# Reading a minibinder interface, substitution by substitution

The target was a single-stranded DNA-binding protein from Megasphaera, possibly one domain of it: MNLCFISGNLGDDPRNSMTTNGQSVTRFSLASKKKYIDSNGETKEITNWHRIIAWNSLADDATLLSKGDYVEVKGAESTHSYEKDGEKKYITEIVAASITVPLGYFRNKQER

The starting design was a 64-residue minibinder: SSMLSEDDENRVRTYALVFGVDEEVLTRALEEYLRRNGGKVTPDEANEVLYIAARAAAEAARAS

Modelled complex:
Amino acid sequence: MNLCFISGNLGDDPRNSMTTNGQSVTRFSLASKKKYIDSNGETKEITNWHRIIAWNSLADDATLLSKGDYVEVKGAESTHSYEKDGEKKYITEIVAASITVPLGYFRNKQER
Amino acid sequence: SSMLSEDDENRVRTYALVFGVDEEVLTRALEEYLRRNGGKVTPDEANEVLYIAARAAAEAARAS
């Protein structure tokens, strides 16, 4: 099972395109952050980047997002390989089933 | 043996999970694409083929 629930902020504006078969596809990145307190009592932060792919109506909805927006994505991982300099490399994308803007974020966005 | 690479089999599982459809339906769709295209598929082509097949299978299930 590779089901994923990812929350975070967009790293850049989404990129939308139309395939030759007329399918709308949107890709964007999400930065998810984990905070912990080290032995000195200092807050440390680790940022993980996730590549999101969305199709058709979800892809079109995703174009409403902008860099920095906070979203929650439910989906599943899809990993593929390619060669670079004679070495096998891997790219992982999350195929989105849903993209949600939490109500609290929406309220804060409206306050601007 | 299967025409699908390991990457393609993993992609089939991913799209089947995301869209709630039978893996076998998606496997057959990707295999048919491979047969028509000389045994080759790029990641972008595989993503689209599987999305189209998954949407069609999901729509057929609702129509029945």

The site consisted mainly of β-strands. Binder helix 1 lay along target residues Ala76 to Ser81 and reached a hydrophobic patch formed by Met1, Leu3, Ala76, Val95 and Ala97. Helix 3 faced the target's more polar Thr19, Asn21, Gln23, Arg27 and Asn56. Both helices met target Trp55 and His80.

Each variant was made from the best design so far, called the template. All structures and outcomes were predicted by computation, and none was tested experimentally.

## 1. Val18Ile + Tyr51Arg

Val18Ile + Tyr51Arg was predicted to bind far worse than the starting template. Binder Val18 had nestled among target Ala76, Val95 and Ala97, while binder Tyr51 lay against target Gln23 and Trp55 and hydrogen-bonded to Asn56. The variant could not be placed reliably. Isoleucine may have crowded the patch, or flexible, charged arginine may have replaced the ring poorly.

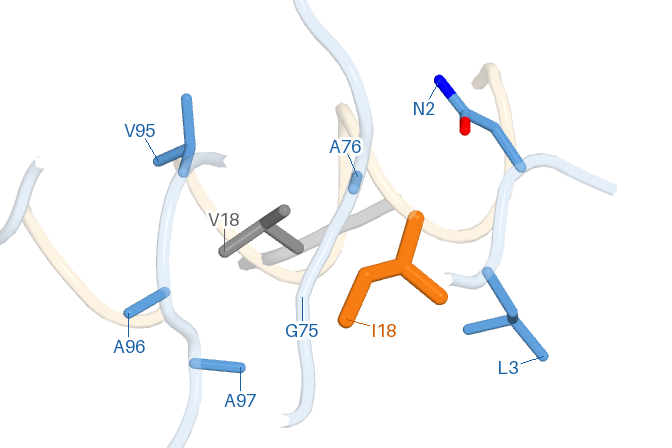
Val18Ile near target Ala76, Val95 and Ala97, with the old side chain gray, the new one orange and target residues blue. Here and below, any dashes link polar atoms that lie close in one sampled model; the discussion ignores those that don't recur across predictions.

## 2. Tyr15Asn + Leu17Phe

With Tyr15Asn + Leu17Phe, the modelled interface deteriorated sharply. In the template, binder Tyr15 hydrogen-bonded to target Trp55 and covered Val95, and binder Leu17 met target Met1, Leu3 and Ala76. No dependable arrangement emerged for the variant. Asparagine probably lacked tyrosine's reach, and phenylalanine may have been too bulky.

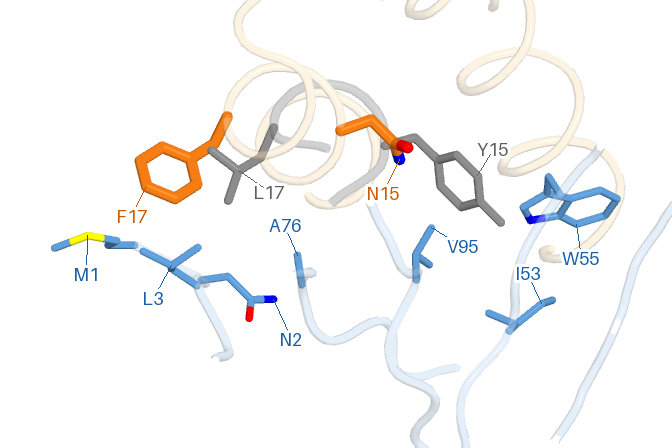
Tyr15Asn + Leu17Phe with target Met1, Leu3, Trp55 and Val95.

## 3. Tyr15Arg + Glu48Pro

Tyr15Arg + Glu48Pro was predicted to destabilize the complex greatly, and its geometry was uncertain. The binder gave up both the Tyr15 ring and the Glu48 carboxylate, which had hydrogen-bonded to target Thr19 and Asn21. Proline, lacking a backbone amide hydrogen, may also have distorted helix 3.

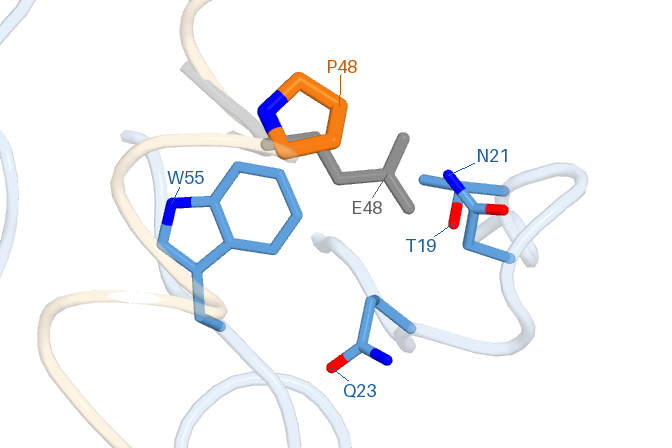
Glu48Pro, with the variant laid onto the template's pose, beside target Thr19, Asn21, Gln23 and Trp55.

## 4. Val18Leu + Arg55Tyr

Val18Leu + Arg55Tyr was predicted to impair binding severely. Binder Arg55 had only grazed target Asn56, whereas binder Val18 sat in the hydrophobic patch. A poor fit of the longer leucine was therefore plausible, although without a trustworthy model of the complex the tyrosine could not be excluded as the cause.

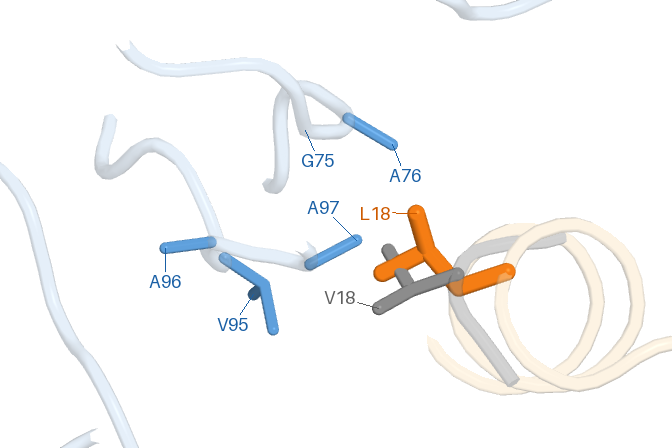
Val18Leu beside target Ala76, Val95 and Ala97.

## 5. Val18Ala + Asn47His

The Val18Ala + Asn47His variant was predicted to bind much worse and found no convincing position on the target. Alanine presumably covered less of the hydrophobic patch, while histidine added bulk where binder Asn47 had rested against target Trp55. Either change could have been responsible.

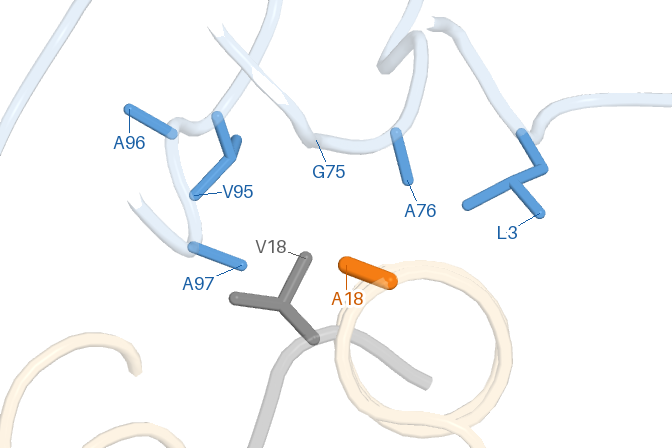
Val18Ala with target Leu3, Ala76, Val95 and Ala97.

## 6. Arg11Pro

Arg11Pro was predicted to improve binding, and the variant became the template. Binder Arg11 had merely brushed target Ser78 and His80, whereas proline settled against Thr79 and His80. Binder Asn10 gained a hydrogen bond to the backbone of target Thr79. Binder Asp7 exchanged its contacts with target His80 and the Ser81 backbone for closer packing against Ser81 and a salt bridge to Lys88.

The compact ring apparently let this early part of helix 1 sit more snugly against the strand, outweighing proline's usual cost in a helix.

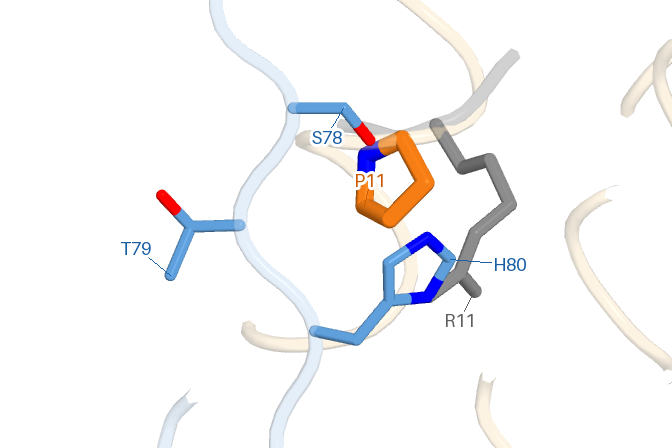
Arg11Pro beside target Ser78, Thr79 and His80.

## 7. Thr14Pro + Pro43Leu

Thr14Pro + Pro43Leu was predicted to destabilize the complex strongly relative to the new template. Binder Pro14 still touched target Ala76 and Val95, but lost threonine's contact with Ser78 and its hydrogen bond to the Glu77 backbone. Binder Pro43 had fitted against target His80, Tyr82 and Ile91, while leucine met Glu93 instead. Binder Asp7 also lost its hold on target Ser81 and Lys88, suggesting a wider shift.

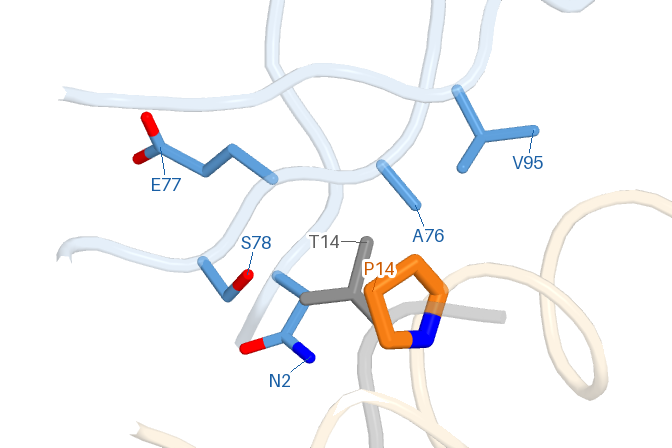
Thr14Pro with target Ala76, Glu77, Ser78 and Val95.

## 8. Asn10Asp

Asn10Asp was predicted to bind far worse, with no reliable placement. Binder Asn10 had hydrogen-bonded to the backbone of target Thr79. Aspartate has nearly the same shape, but lacks the amide donor and carries a negative charge. Loss of that bond, repulsion from nearby target Glu77, or both could explain the result.

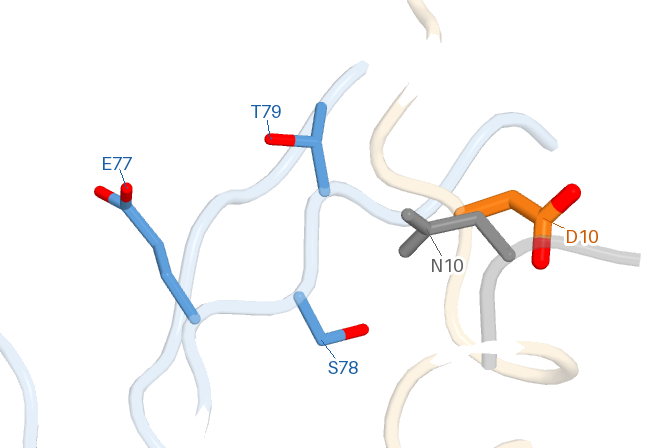
Asn10Asp beside target Glu77, Ser78 and Thr79.

## 9. Asn47Ser + Arg55Lys

With Asn47Ser + Arg55Lys, the modelled interface improved, and both substitutions were carried forward. In the template, binder Asn47 touched target Ile53 and Trp55 and hydrogen-bonded to His80 and Glu93; serine kept only the His80 bond. Binder Lys55 lost arginine's hydrogen bond to target Gln23, while binder Asn10 gained packing against target Thr79.

Contacts were mostly lost, so they did not readily explain the gain. A smaller residue at position 47 may have eased the fit.

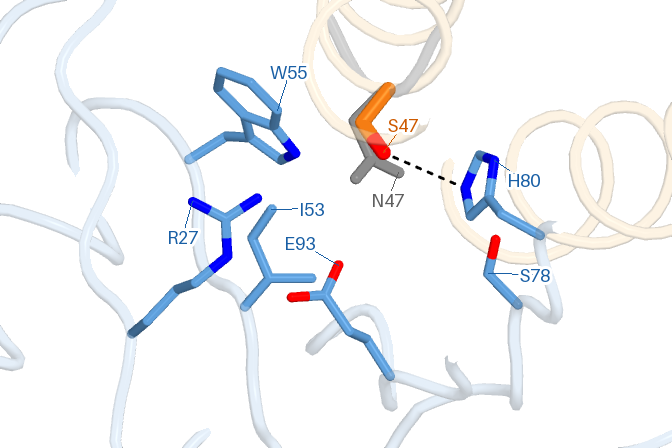
Asn47Ser among target Ile53, Trp55, His80 and Glu93.

## 10. Asn10His + Phe19Tyr

Asn10His + Phe19Tyr was predicted to stabilize the complex, and the pair entered the template. Binder His10 preserved the hydrogen bond to the backbone of target Thr79 and extended its packing to Ser78. Binder Tyr19, like the phenylalanine before it, only skimmed target Trp55 and Val95, now with Ala96 too. Histidine offered the clearer structural rationale, but neither substitution was tested alone.

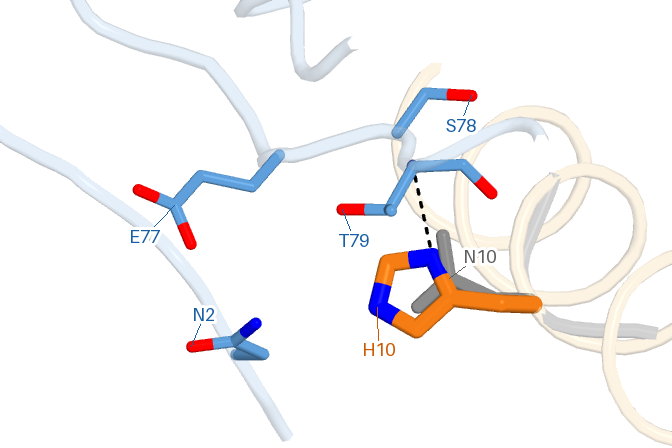
Asn10His beside target Glu77, Ser78 and Thr79.

## 11. Asp7Pro + Ile52Glu

Asp7Pro + Ile52Glu was predicted to impair binding greatly. Proline at binder position 7 could form neither the salt bridge to target Lys88 nor the hydrogen bond to Ser81. Binder Glu52 gained hydrogen bonds to target Thr19 and Asn21, but binder Glu48 lost packing against target Asn21 and Gln23. The two glutamates, a helical turn apart, may have competed for the same partners.

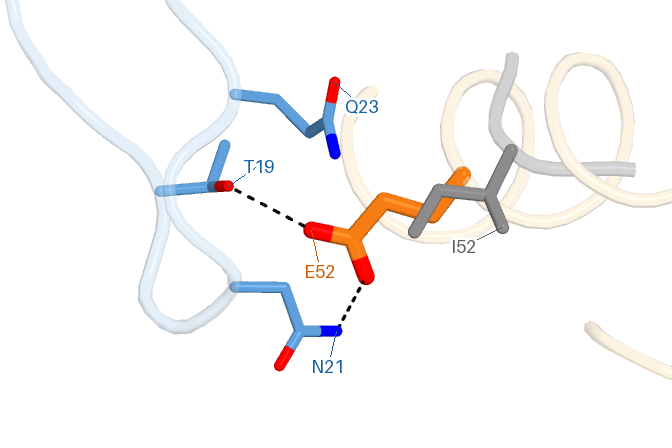
Ile52Glu with target Thr19, Asn21 and Gln23.

## 12. Tyr19Phe + Tyr51Ile

After Tyr19Phe + Tyr51Ile, the modelled interface deteriorated severely. Binder Ile51 retained contact with target Trp55 but no longer reached Gln23 or Asn56, and binder Glu48 lost packing against target Gln23 and Trp55. New contacts, including that of the restored binder Phe19 with target Val95, did not compensate. Hydrophobicity alone seemed insufficient at position 51, although the reversion may also have contributed.

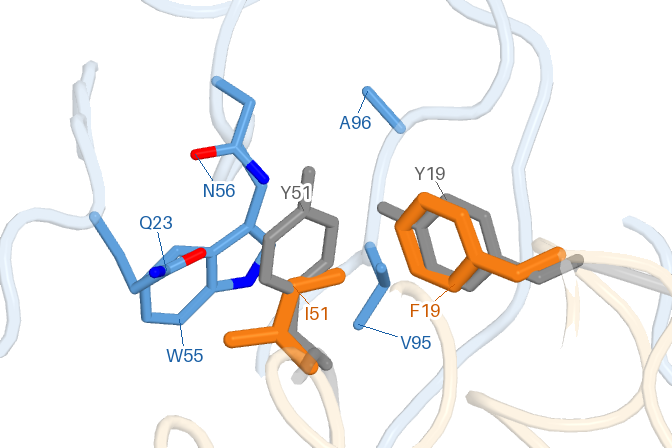
Tyr19Phe + Tyr51Ile with target Gln23, Trp55, Asn56 and Val95.

## 13. Tyr15Phe + Tyr51Ala

Tyr15Phe + Tyr51Ala was predicted to bind much worse, and its orientation on the target was unresolved. Binder Phe15 lacked the hydroxyl suited to hydrogen bonding with target Trp55. Binder Ala51 lacked the whole ring that had spanned target Gln23, Trp55 and Asn56. The cost of the subtle change could not be separated from that of the drastic one.

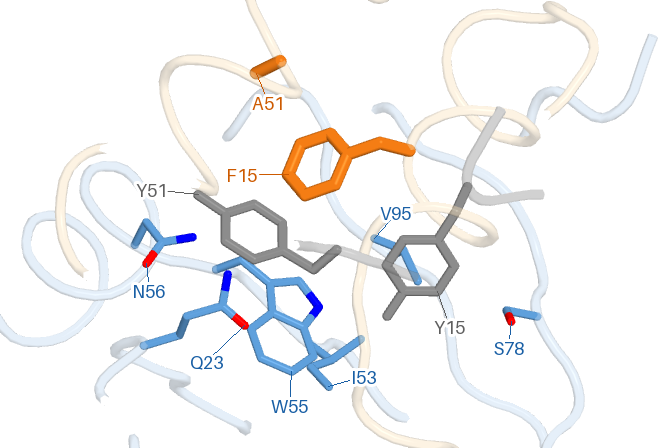
Tyr15Phe + Tyr51Ala near target Gln23, Trp55, Asn56 and Val95.

## 14. Pro43Val + Glu48Asp

Pro43Val + Glu48Asp was predicted to destabilize the complex. Binder Val43 kept proline's partners, and binder Asp48 still hydrogen-bonded to target Thr19 and Asn21. However, the shorter acid no longer lay against target Gln23 and Trp55, and binder Ser47 lost its bond to target His80. Although neighbors gained some packing, glutamate's extra methylene may have mattered alongside its charge.

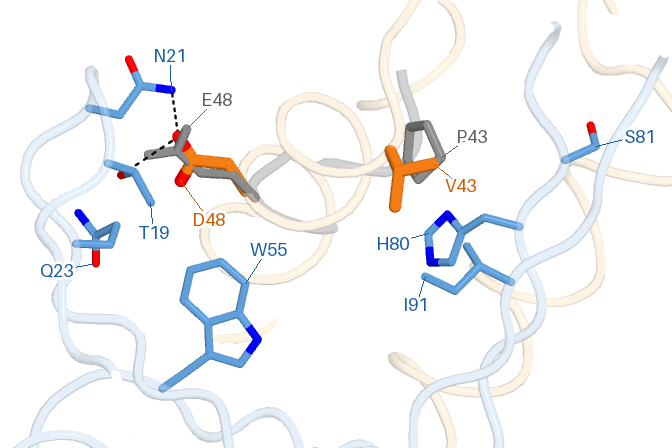
Pro43Val + Glu48Asp with target Thr19, Asn21, Trp55, His80 and Ile91.

## 15. Tyr51Pro

Tyr51Pro was predicted to impair binding severely and yielded no credible complex. This isolated substitution showed that binder position 51 was sensitive in its own right. The reason remained ambiguous, because proline removed the side chain that met target Gln23, Trp55 and Asn56 and probably also disturbed helix 3.

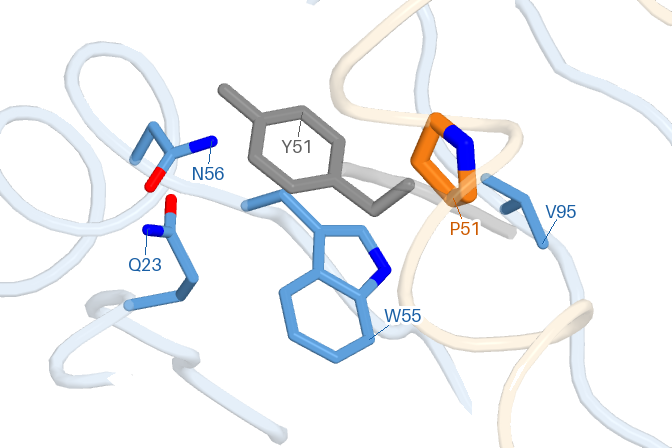
Tyr51Pro beside target Gln23, Trp55 and Asn56.

## 16. Ala46Val + Ser47Glu

With Ala46Val + Ser47Glu, the modelled interface deteriorated greatly. Both new binder side chains leaned against target His80, and Glu47 maintained the hydrogen bond to it. Yet the glutamate also brought its negative charge close to target Glu93. Repulsion in this confined space probably outweighed the added packing.

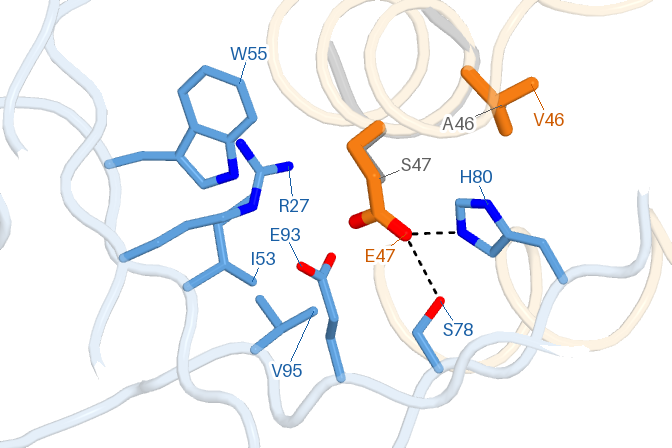
Ala46Val + Ser47Glu among target Ile53, Trp55, His80 and Glu93.

## 17. His10Glu + Leu17Glu

His10Glu + Leu17Glu was predicted to bind worse. Binder Glu10 kept a hydrogen bond to the backbone of target Thr79 but lost packing against that residue, and binder Glu17 touched target Met1 but no longer Leu3. As with Asn10Asp, an acid near target Glu77 may have been unfavorable. A charged residue was also a likely mismatch for leucine's hydrophobic surroundings.

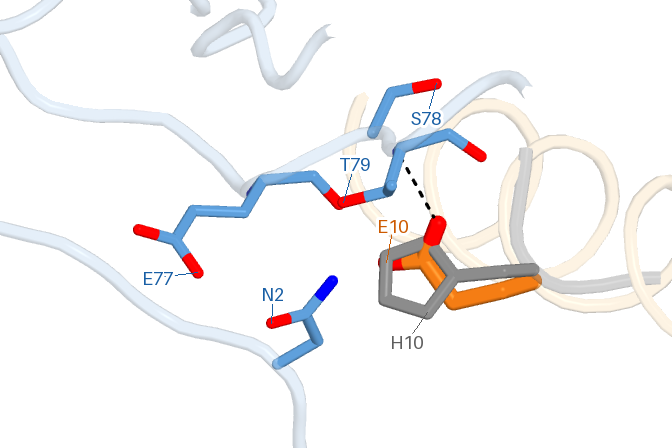
His10Glu beside target Glu77, Ser78 and Thr79.

## The final design and what the target favored

The best design was variant 10, carrying Asn10His + Arg11Pro + Phe19Tyr + Asn47Ser + Arg55Lys. It was predicted to bind far better than the starting design, and its interface was modelled with confidence.

Final sequence: SSMLSEDDEHPVRTYALVYGVDEEVLTRALEEYLRRNGGKVTPDEASEVLYIAAKAAAEAARAS

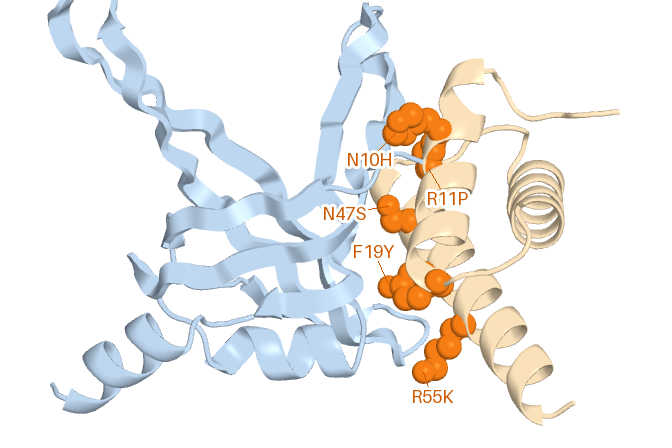
The final complex, with the target pale blue, the binder pale orange and side chains that differ from the start as orange spheres.

On binder helix 1, the predictions favored an acid at position 7 for target Ser81 and Lys88, a hydrogen-bonding histidine at 10 and a compact proline at 11 against target Thr79, and threonine at 14 for the backbone of target Glu77. Binder Tyr15 supplied a ring and a hydroxyl beside target Val95 and Trp55, while the binder's aliphatic Leu17 and Val18 covered the hydrophobic patch.

On helix 3, they favored proline at 43 and a small polar residue at 47 beside target His80, a full-length glutamate at 48 for target Thr19 and Asn21, and tyrosine at 51 across target Trp55 and Asn56. Binder Asp44 paired with target Arg27 but was never varied.

Many of these preferences rested on paired substitutions and so remained tentative. Within that limit, the predictions argued against acids at binder positions 10, 17, 47 and 52, proline at 7, 14, 48 and 51, resizing Val18, and replacing Tyr15 or Tyr51.